An arginine on one strand of the target, UPF0225 protein SAMN04488544_3114 from Actinomycetes, reached toward the third heavy-chain loop of an antibody Fv, and further arginines gave the surrounding site a basic character. All structures and outcomes described here were predicted by computation, and none was measured in the laboratory.

Target sequence: MTGDEPCPCASRLAYAACCEPLHDGRDAAPTAERLMRSRFAAYATGREDYVFRTWHPRTRPADVEPAPGLVWTGLTVVEVQAGTADDTEGTVEFKAAYEAADGPGVMHERSRFVRRGSRWVYLDGDAL

Starting Fv: VH: QITLKESGPTLVKPTQTLTLTCTFSGFSSSDDDVETSWIRQPPGKALEWLASIFDEDNKSNNPSLKSRLTVTKDTSKNQVVLTMTNMDPVDTATYYCAREIDNIKEDILYFVWGQGTLVTVSS VL: DIQMTQSPSSLSTSVGDRVTITCRASQGIYNDLAWYQQKPGKAPKLLIYAASNLESGVASRFSGSGSGTDFTFTISSLQPEDVATYFCQQYVYKSLTFGQGTKLEIK

Computed backbone of the complex, before any changes:
Amino acid sequence: MTGDEPCPCASRLAYAACCEPLHDGRDAAPTAERLMRSRFAAYATGREDYVFRTWHPRTRPADVEPAPGLVWTGLTVVEVQAGTADDTEGTVEFKAAYEAADGPGVMHERSRFVRRGSRWVYLDGDAL
Amino acid sequence: QITLKESGPTLVKPTQTLTLTCTFSGFSSSDDDVETSWIRQPPGKALEWLASIFDEDNKSNNPSLKSRLTVTKDTSKNQVVLTMTNMDPVDTATYYCAREIDNIKEDILYFVWGQGTLVTVSS
Amino acid sequence: DIQMTQSPSSLSTSVGDRVTITCRASQGIYNDLAWYQQKPGKAPKLLIYAASNLESGVASRFSGSGSGTDFTFTISSLQPEDVATYFCQQYVYKSLTFGQGTKLEIK
Repeated sequence: MTGDEPCPCASRLAYAACCEPLHDGRDAAPTAERLMRSRFAAYATGREDYVFRTWHPRTRPADVEPAPGLVWTGLTVVEVQAGTADDTEGTVEFKAAYEAADGPGVMHERSRFVRRGSRWVYLDGDAL
Repeated sequence: QITLKESGPTLVKPTQTLTLTCTFSGFSSSDDDVETSWIRQPPGKALEWLASIFDEDNKSNNPSLKSRLTVTKDTSKNQVVLTMTNMDPVDTATYYCAREIDNIKEDILYFVWGQGTLVTVSS
Repeated sequence: DIQMTQSPSSLSTSVGDRVTITCRASQGIYNDLAWYQQKPGKAPKLLIYAASNLESGVASRFSGSGSGTDFTFTISSLQPEDVATYFCQQYVYKSLTFGQGTKLEIK
């Protein structure tokens, strides 16, 4: 992934102007939705270090592993509840399209986010 | 006011196992999301992180020492325990526990340190 | 692991002088950086958290700045009681890492 390419998070911005600063630890996501989009982009670009760093320790797996043979192809945010810069909690419901060895699919989740220190982190989610 | 205190032996012979206990008190009950770390400092040298524990499913050890370290947490006693096997004179250091404070009201994440305990490893 | 490189390793200067110490992280750490003062035989004392926020009860001559990878700690006017070792610490990741320290002395 180069900085000039479109960001996978579906913002229509270049990666360098969107998620790259977040992935590189230069800027923090200011909202739960922005964090969710940046985590999707991290999965799509192989930035498992960012996925791990933005996962709440209470719920985080010991390792964040890539999904070989799976290609994320699209992201649609369905609903956002709270999670603004002034909130301490928020949820994001989204659909993530993918291609896998057995064909295309869609992951549909409602994910919960909380603040830890001055930054948003992913807590957990429900498959829908 | 949160305080931490390290306790355990101050003199250990080579090959013995060191057990240190960090006891904490004076904290808000809303500090459930708290991580405790063990850190040591050999005389005149830099600080070295040893291990951290959030709970029994979320712990990490310094890779250079991983097989020697065990960290456990007993929330009913407000204690975190470090066990370090096969002690050697190079392990002589001041051992500290430090506790992460996630103060949601002030949007701050920082560490509070204990006073430290010097452990000497010598025949 | 995120390596913290601190400069200088030692510094000898005069009372009243401005002191500047830097830390560089091997990768971005946002503003999750603390500065500590440590005197011989004592535990580290937190001075600055979140790169620039002064801890309660710490003298206003201490300050910090920076974000991402480059951070600066400043004493605006050195006092005799500031003789100590100073070091930075990142806390963005579970594997805490520390600068190697700057030993500050008065000429």

Residues are numbered sequentially along each chain, not by an antibody scheme. Initially that arginine, target R116, formed a salt bridge with heavy-chain E100, while target R58, R115 and R119 paired with heavy-chain D33, heavy-chain D107 and light-chain D32, respectively. CDR-L1 ran alongside target residues L22 to A28.

## Candidate 1

Heavy-chain D107→T with light-chain I29→T was neither favored nor disfavored by the calculation, so the starting design remained the running best. The aspartate had paired with target R115 and rested against S118; threonine gave up the charge but lay against target T88 and R115. Light-chain position 29 only grazed target G25 in either form. The salt bridge therefore seemed dispensable in this setting.

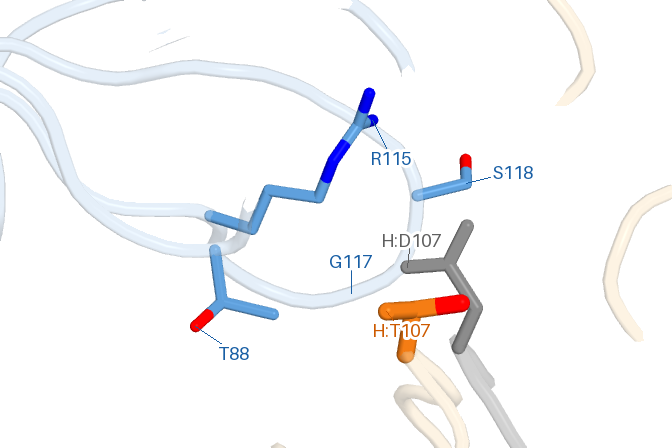
Heavy-chain D107→T, with the old side chain in gray, the new in orange, and target T88, R115, G117 and S118 in blue. Dashes in these pictures mark polar contacts in a single prediction; the discussion ignores those that don't recur across predictions.

## Candidate 2

The pairing of heavy-chain F54→R and light-chain Y30→Q was strongly disfavored. The phenylalanine had contacted target P57 and R58. The tyrosine had hydrogen-bonded to the backbone of target L22 and G25 while nestling among G25, D27, A28 and R119. The mutant could not be placed reliably, so the cause may have been the lost aromatic surfaces, a positive charge near target R58, or both.

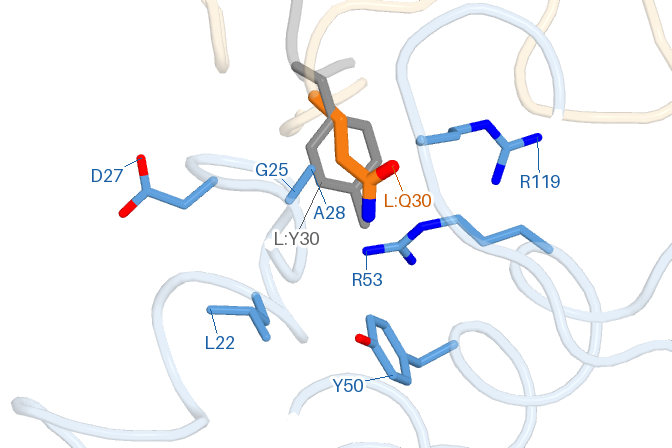
Light-chain Y30→Q among target L22, G25, D27, A28 and R119.

## Candidate 3

Heavy-chain F54→D and D57→E were together disfavored by the calculation. Aspartate kept none of the ring's packing against target P57 and R58, and position 57 made no lasting contact before or after. Heavy-chain D107 also lost its salt bridge to target R115. A short, charged side chain was plausibly a poor partner for the nonpolar proline.

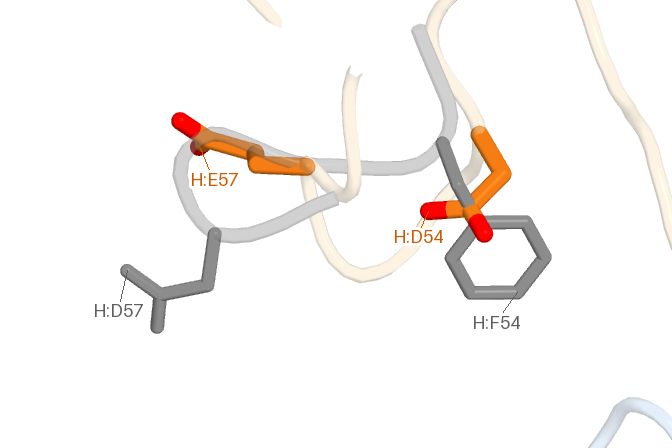
Heavy-chain F54→D and D57→E, with the old binder overlaid on the new pose and no target residue near enough to draw.

## Candidate 4

With heavy-chain I108→L and light-chain Y30→R, the design was disfavored by a wide margin. The isoleucine had merely brushed target G117, whereas the tyrosine had been lodged between the target's G25 loop and R119. No dependable complex emerged. Arginine beside target R119 was the likelier liability, although the conservative leucine mutation was not examined alone.

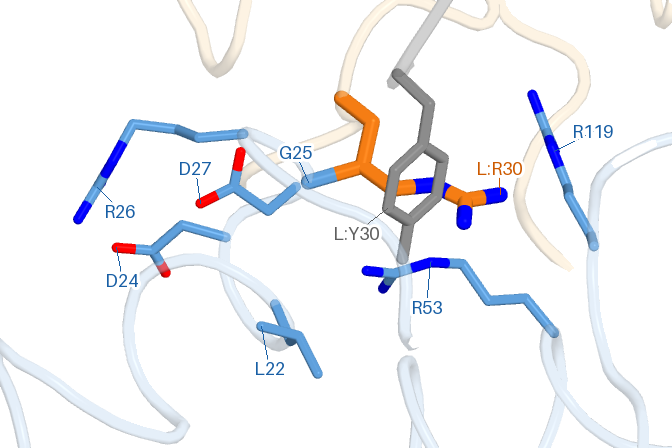
Light-chain Y30→R near target L22, D24, G25, D27 and R119.

## Candidate 5

Combining heavy-chain D57→K with light-chain Y93→F left the calculation indifferent, and neither mutation was kept. Heavy-chain position 57 stayed out of regular contact despite its reversed charge. The tyrosine had leaned on target F52 and R53, and phenylalanine retained the R53 contact, which suggested that the hydroxyl contributed little.

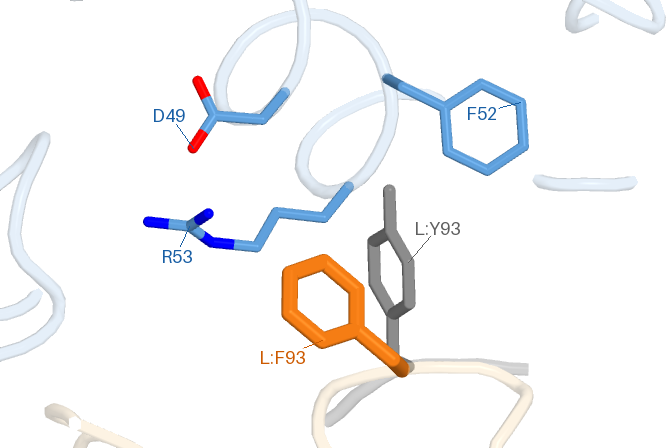
Light-chain Y93→F beside target D49, F52 and R53.

## Candidate 6

Heavy-chain D107→N and light-chain G28→Q were heavily disfavored as a pair. Asparagine removed the charge that had paired with target R115, and glutamine replaced a glycine whose backbone hydrogen-bonded to that of target D24. The resulting arrangement was uncertain. Since threonine had been tolerated at heavy-chain position 107, suspicion fell more on the loss of glycine, which permits backbone shapes that other residues resist.

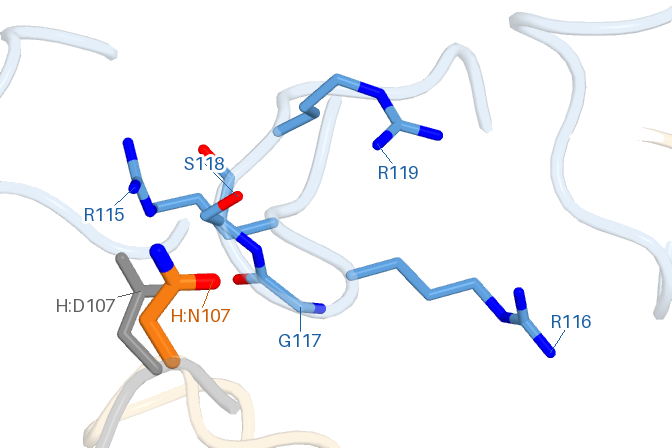
Heavy-chain D107→N superimposed on the earlier pose, with target R115 through R119.

## Candidate 7

The light-chain mutations G28→L and D32→F were jointly disfavored by the calculation. They altered the glycine bonded to the backbone of target D24 and removed the carboxylate paired with target R119. Phenylalanine cannot form that salt bridge, and leucine may have strained the loop, but without a trustworthy model of the complex neither explanation could be confirmed.

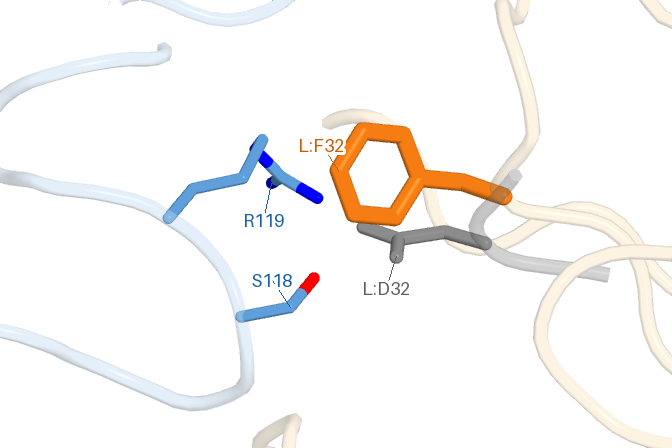
Light-chain D32→F placed on the earlier pose, beside target S118 and R119.

## Candidate 8

Heavy-chain V34→A was favored by the calculation and became the running best. Neither valine nor alanine at this CDR-H1 position touched the target consistently, and the only gain was packing between light-chain D32 and target R119. The smaller residue may have let the loops settle differently, but its own contacts did not explain the result.

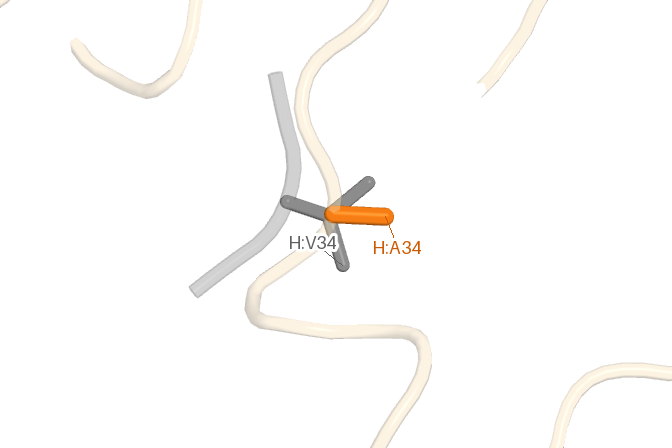
Heavy-chain V34→A, with the old binder overlaid on the new pose and no target residue within drawing range.

## Candidate 9

Introducing heavy-chain D33→R and N58→F produced a sharply disfavored design. The aspartate had lain against target R58, and the asparagine had hydrogen-bonded to the backbone of target P57. The mutant's position on the target was unresolved. Arginine would be expected to repel target R58, and a phenyl ring cannot supply the hydrogen bond, so either mutation could have been responsible.

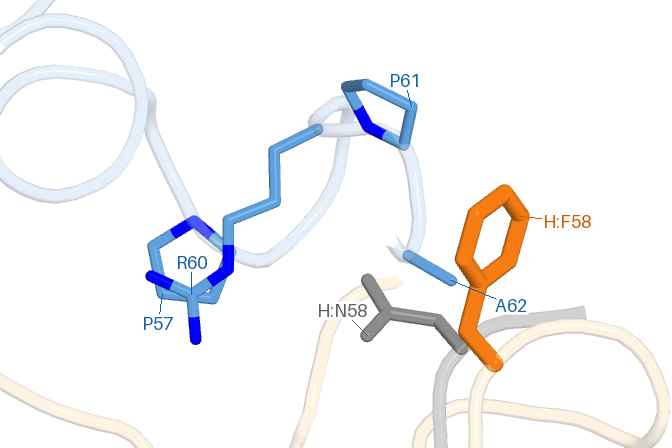
Heavy-chain N58→F superimposed on the earlier pose, with target P57, R60, P61 and A62.

## Candidate 10

Light-chain Y30→N together with A50→K was strongly disfavored. The tyrosine's broad footprint by now included target Y50, while the alanine had no persistent partner. No reliable placement was obtained. Asparagine was probably too small to replace the ring, and lysine may have been unwelcome near the target's arginines. As with the earlier replacements of this tyrosine, a second mutation clouded the attribution.

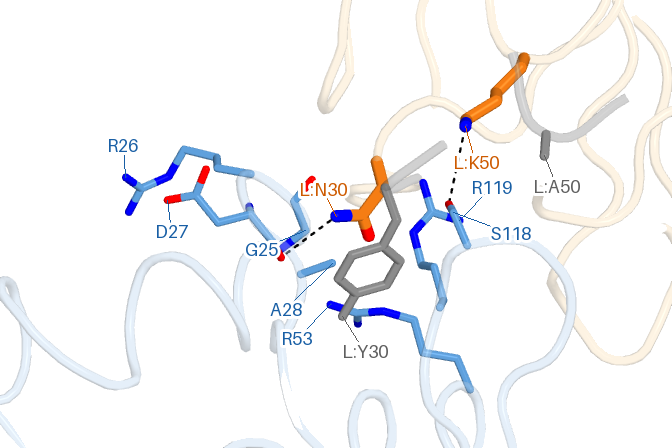
Light-chain Y30→N and A50→K with target G25, D27, A28, S118 and R119.

## Candidate 11

Heavy-chain D57→T made no appreciable difference to the calculation and was not retained. Unlike the aspartate, threonine lightly touched target R60 and A62. Hydrogen bonds appeared between heavy-chain N58 and target R60 and between the backbones of light-chain G28 and target D24, while light-chain D32 lost its packing against target R119. Added hydrogen bonds thus did not guarantee a better design.

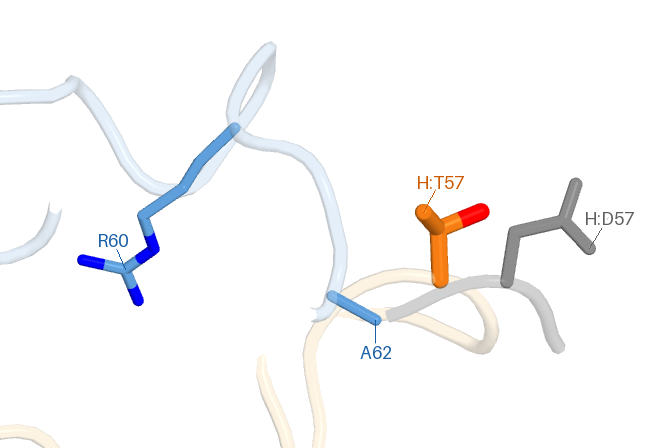
Heavy-chain D57→T next to target R60 and A62.

## Candidate 12

A design carrying heavy-chain F54→D and I104→Y was disfavored. Position 54 exchanged packing against target R58 for a glancing contact with P57, while position 104 met target V114 in both forms. New contacts of heavy-chain D33 with target H56, and heavy-chain E56 with target R58, did not compensate. The parallel with candidate 3 implicated the new aspartate without clearing the tyrosine.

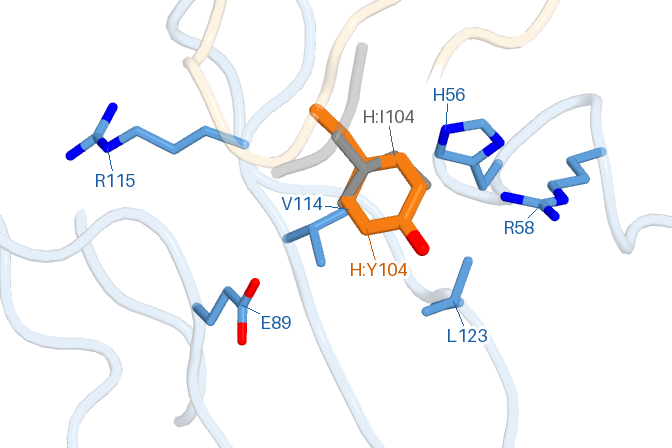
Heavy-chain I104→Y among target H56, R58, V114 and L123.

## Candidate 13

Heavy-chain S60→Y with light-chain N53→R was strongly favored by the calculation, and both entered the running best. Neither original residue had engaged the target steadily. The tyrosine now hydrogen-bonded to the backbone of target A62, and the arginine lay against target G117 and hydrogen-bonded to S118. Longer side chains apparently let CDR-H2 and CDR-L2 reach separate target loops, although their individual contributions remained unknown.

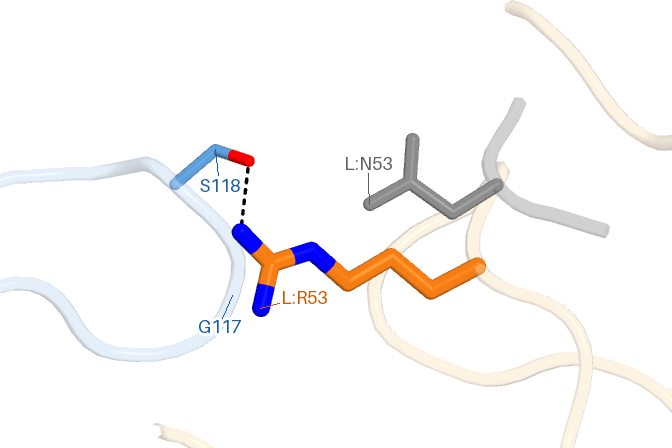
Light-chain N53→R beside target G117 and S118.

## Candidate 14

The combination of heavy-chain F54→I and light-chain Q27→E was favored and carried forward. By this stage the phenylalanine only skimmed target P57 and R58, and isoleucine kept a faint contact with P57. Glutamate turned the glutamine's marginal contact with target R53 into a salt bridge, and light-chain G28 regained its backbone bond to target D24. The charge pair offered the readiest explanation, though isoleucine may also have helped.

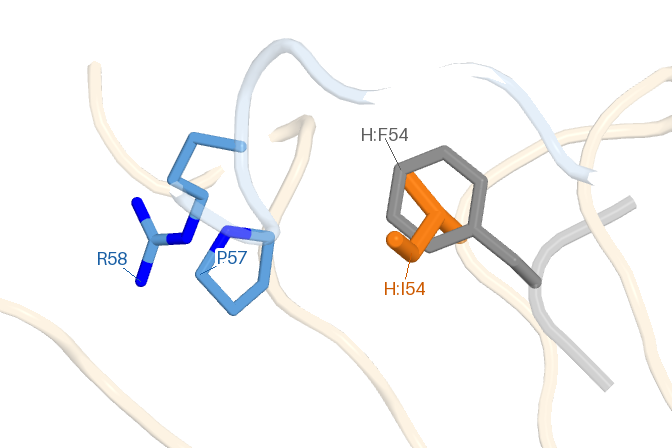
Heavy-chain F54→I near target P57 and R58.

## Candidate 15

Heavy-chain K59→R and D107→L were greatly disfavored relative to the running best. Position 59 had no stable contact in either form. The aspartate, however, had come to lie against target R115 and R116 and hydrogen-bond to the backbone of G117 and S118; leucine kept only the R115 contact. Among other shifts, heavy-chain D102 gained a backbone bond to target G117 but lost its R116 salt bridge and H56 contact. A nonpolar residue probably disrupted the polar network of CDR-H3.

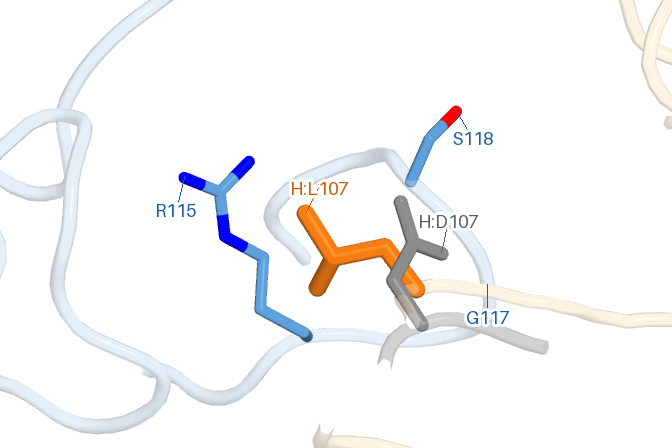
Heavy-chain D107→L with target R115, G117 and S118, the old binder overlaid on the new pose.

## Candidate 16

Heavy-chain I101→Y was essentially neutral in the calculation, leaving the running best unchanged. Neither side chain held a contact with the target. Nearby packing was redistributed: heavy-chain D102 moved from target H56 to R116, and heavy-chain I104 from target H56 to L123. These and other exchanges appeared to balance.

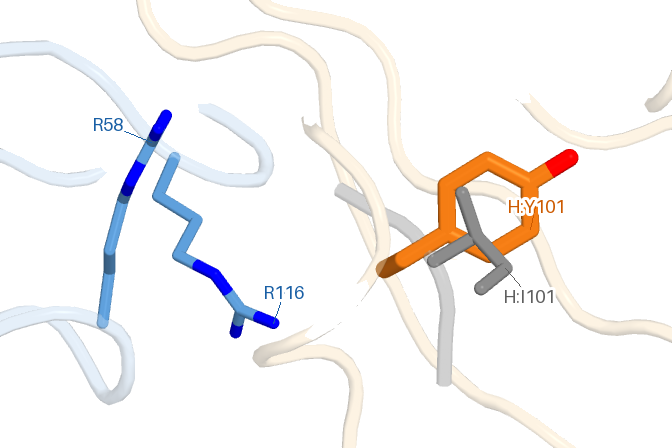
Heavy-chain I101→Y with target R58 and R116.

## The resulting interface

The best design overall was candidate 14, which carried heavy-chain V34→A, F54→I and S60→Y with light-chain Q27→E and N53→R. The calculation favored it strongly over the start and predicted its interface with confidence.

Final Fv: VH: QITLKESGPTLVKPTQTLTLTCTFSGFSSSDDDAETSWIRQPPGKALEWLASIIDEDNKYNNPSLKSRLTVTKDTSKNQVVLTMTNMDPVDTATYYCAREIDNIKEDILYFVWGQGTLVTVSS VL: DIQMTQSPSSLSTSVGDRVTITCRASEGIYNDLAWYQQKPGKAPKLLIYAASRLESGVASRFSGSGSGTDFTFTISSLQPEDVATYFCQQYVYKSLTFGQGTKLEIK

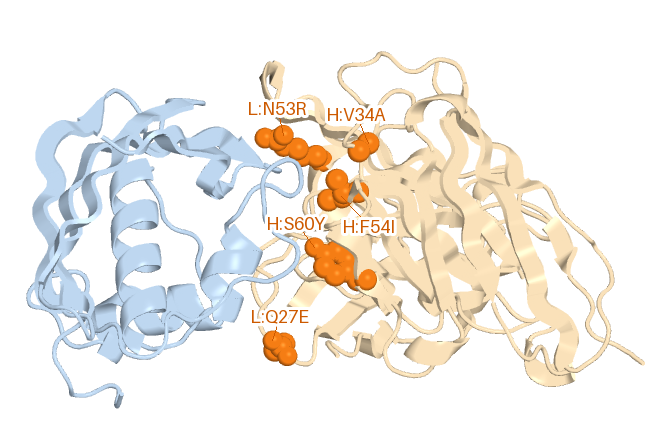
The whole final complex, with the target in pale blue, the binder in pale orange and the side chains that differ from the start as orange spheres.

The predictions favored a binder that met the target's arginines with carboxylates. Target R116 paired with heavy-chain E100 and D102 and with light-chain D32, which also engaged target R119. Heavy-chain D33 served target R58, and light-chain E27 served target R53. Basic residues had a place where a suitable partner existed, as with light-chain K94 at target D63 and light-chain R53 at target S118.

Around these charges, the favored design kept light-chain Y30 against the target's G25 loop, glycine at light-chain position 28, and an aromatic ring at light-chain position 93. On the heavy chain, it used polar N58 and D107 to bond to the target backbone, Y60 to reach target A62, and nonpolar I104 against target H56 and V114. Heavy-chain positions 57 and 101 appeared comparatively tolerant.

The predictions argued against replacing light-chain Y30 or G28, placing a charge at heavy-chain position 54, or putting leucine at heavy-chain position 107. The same held for arginine at heavy-chain position 33 and for phenylalanine in place of heavy-chain N58 or light-chain D32. Because these cautions all came from paired mutations, each remained an inference about the individual residue.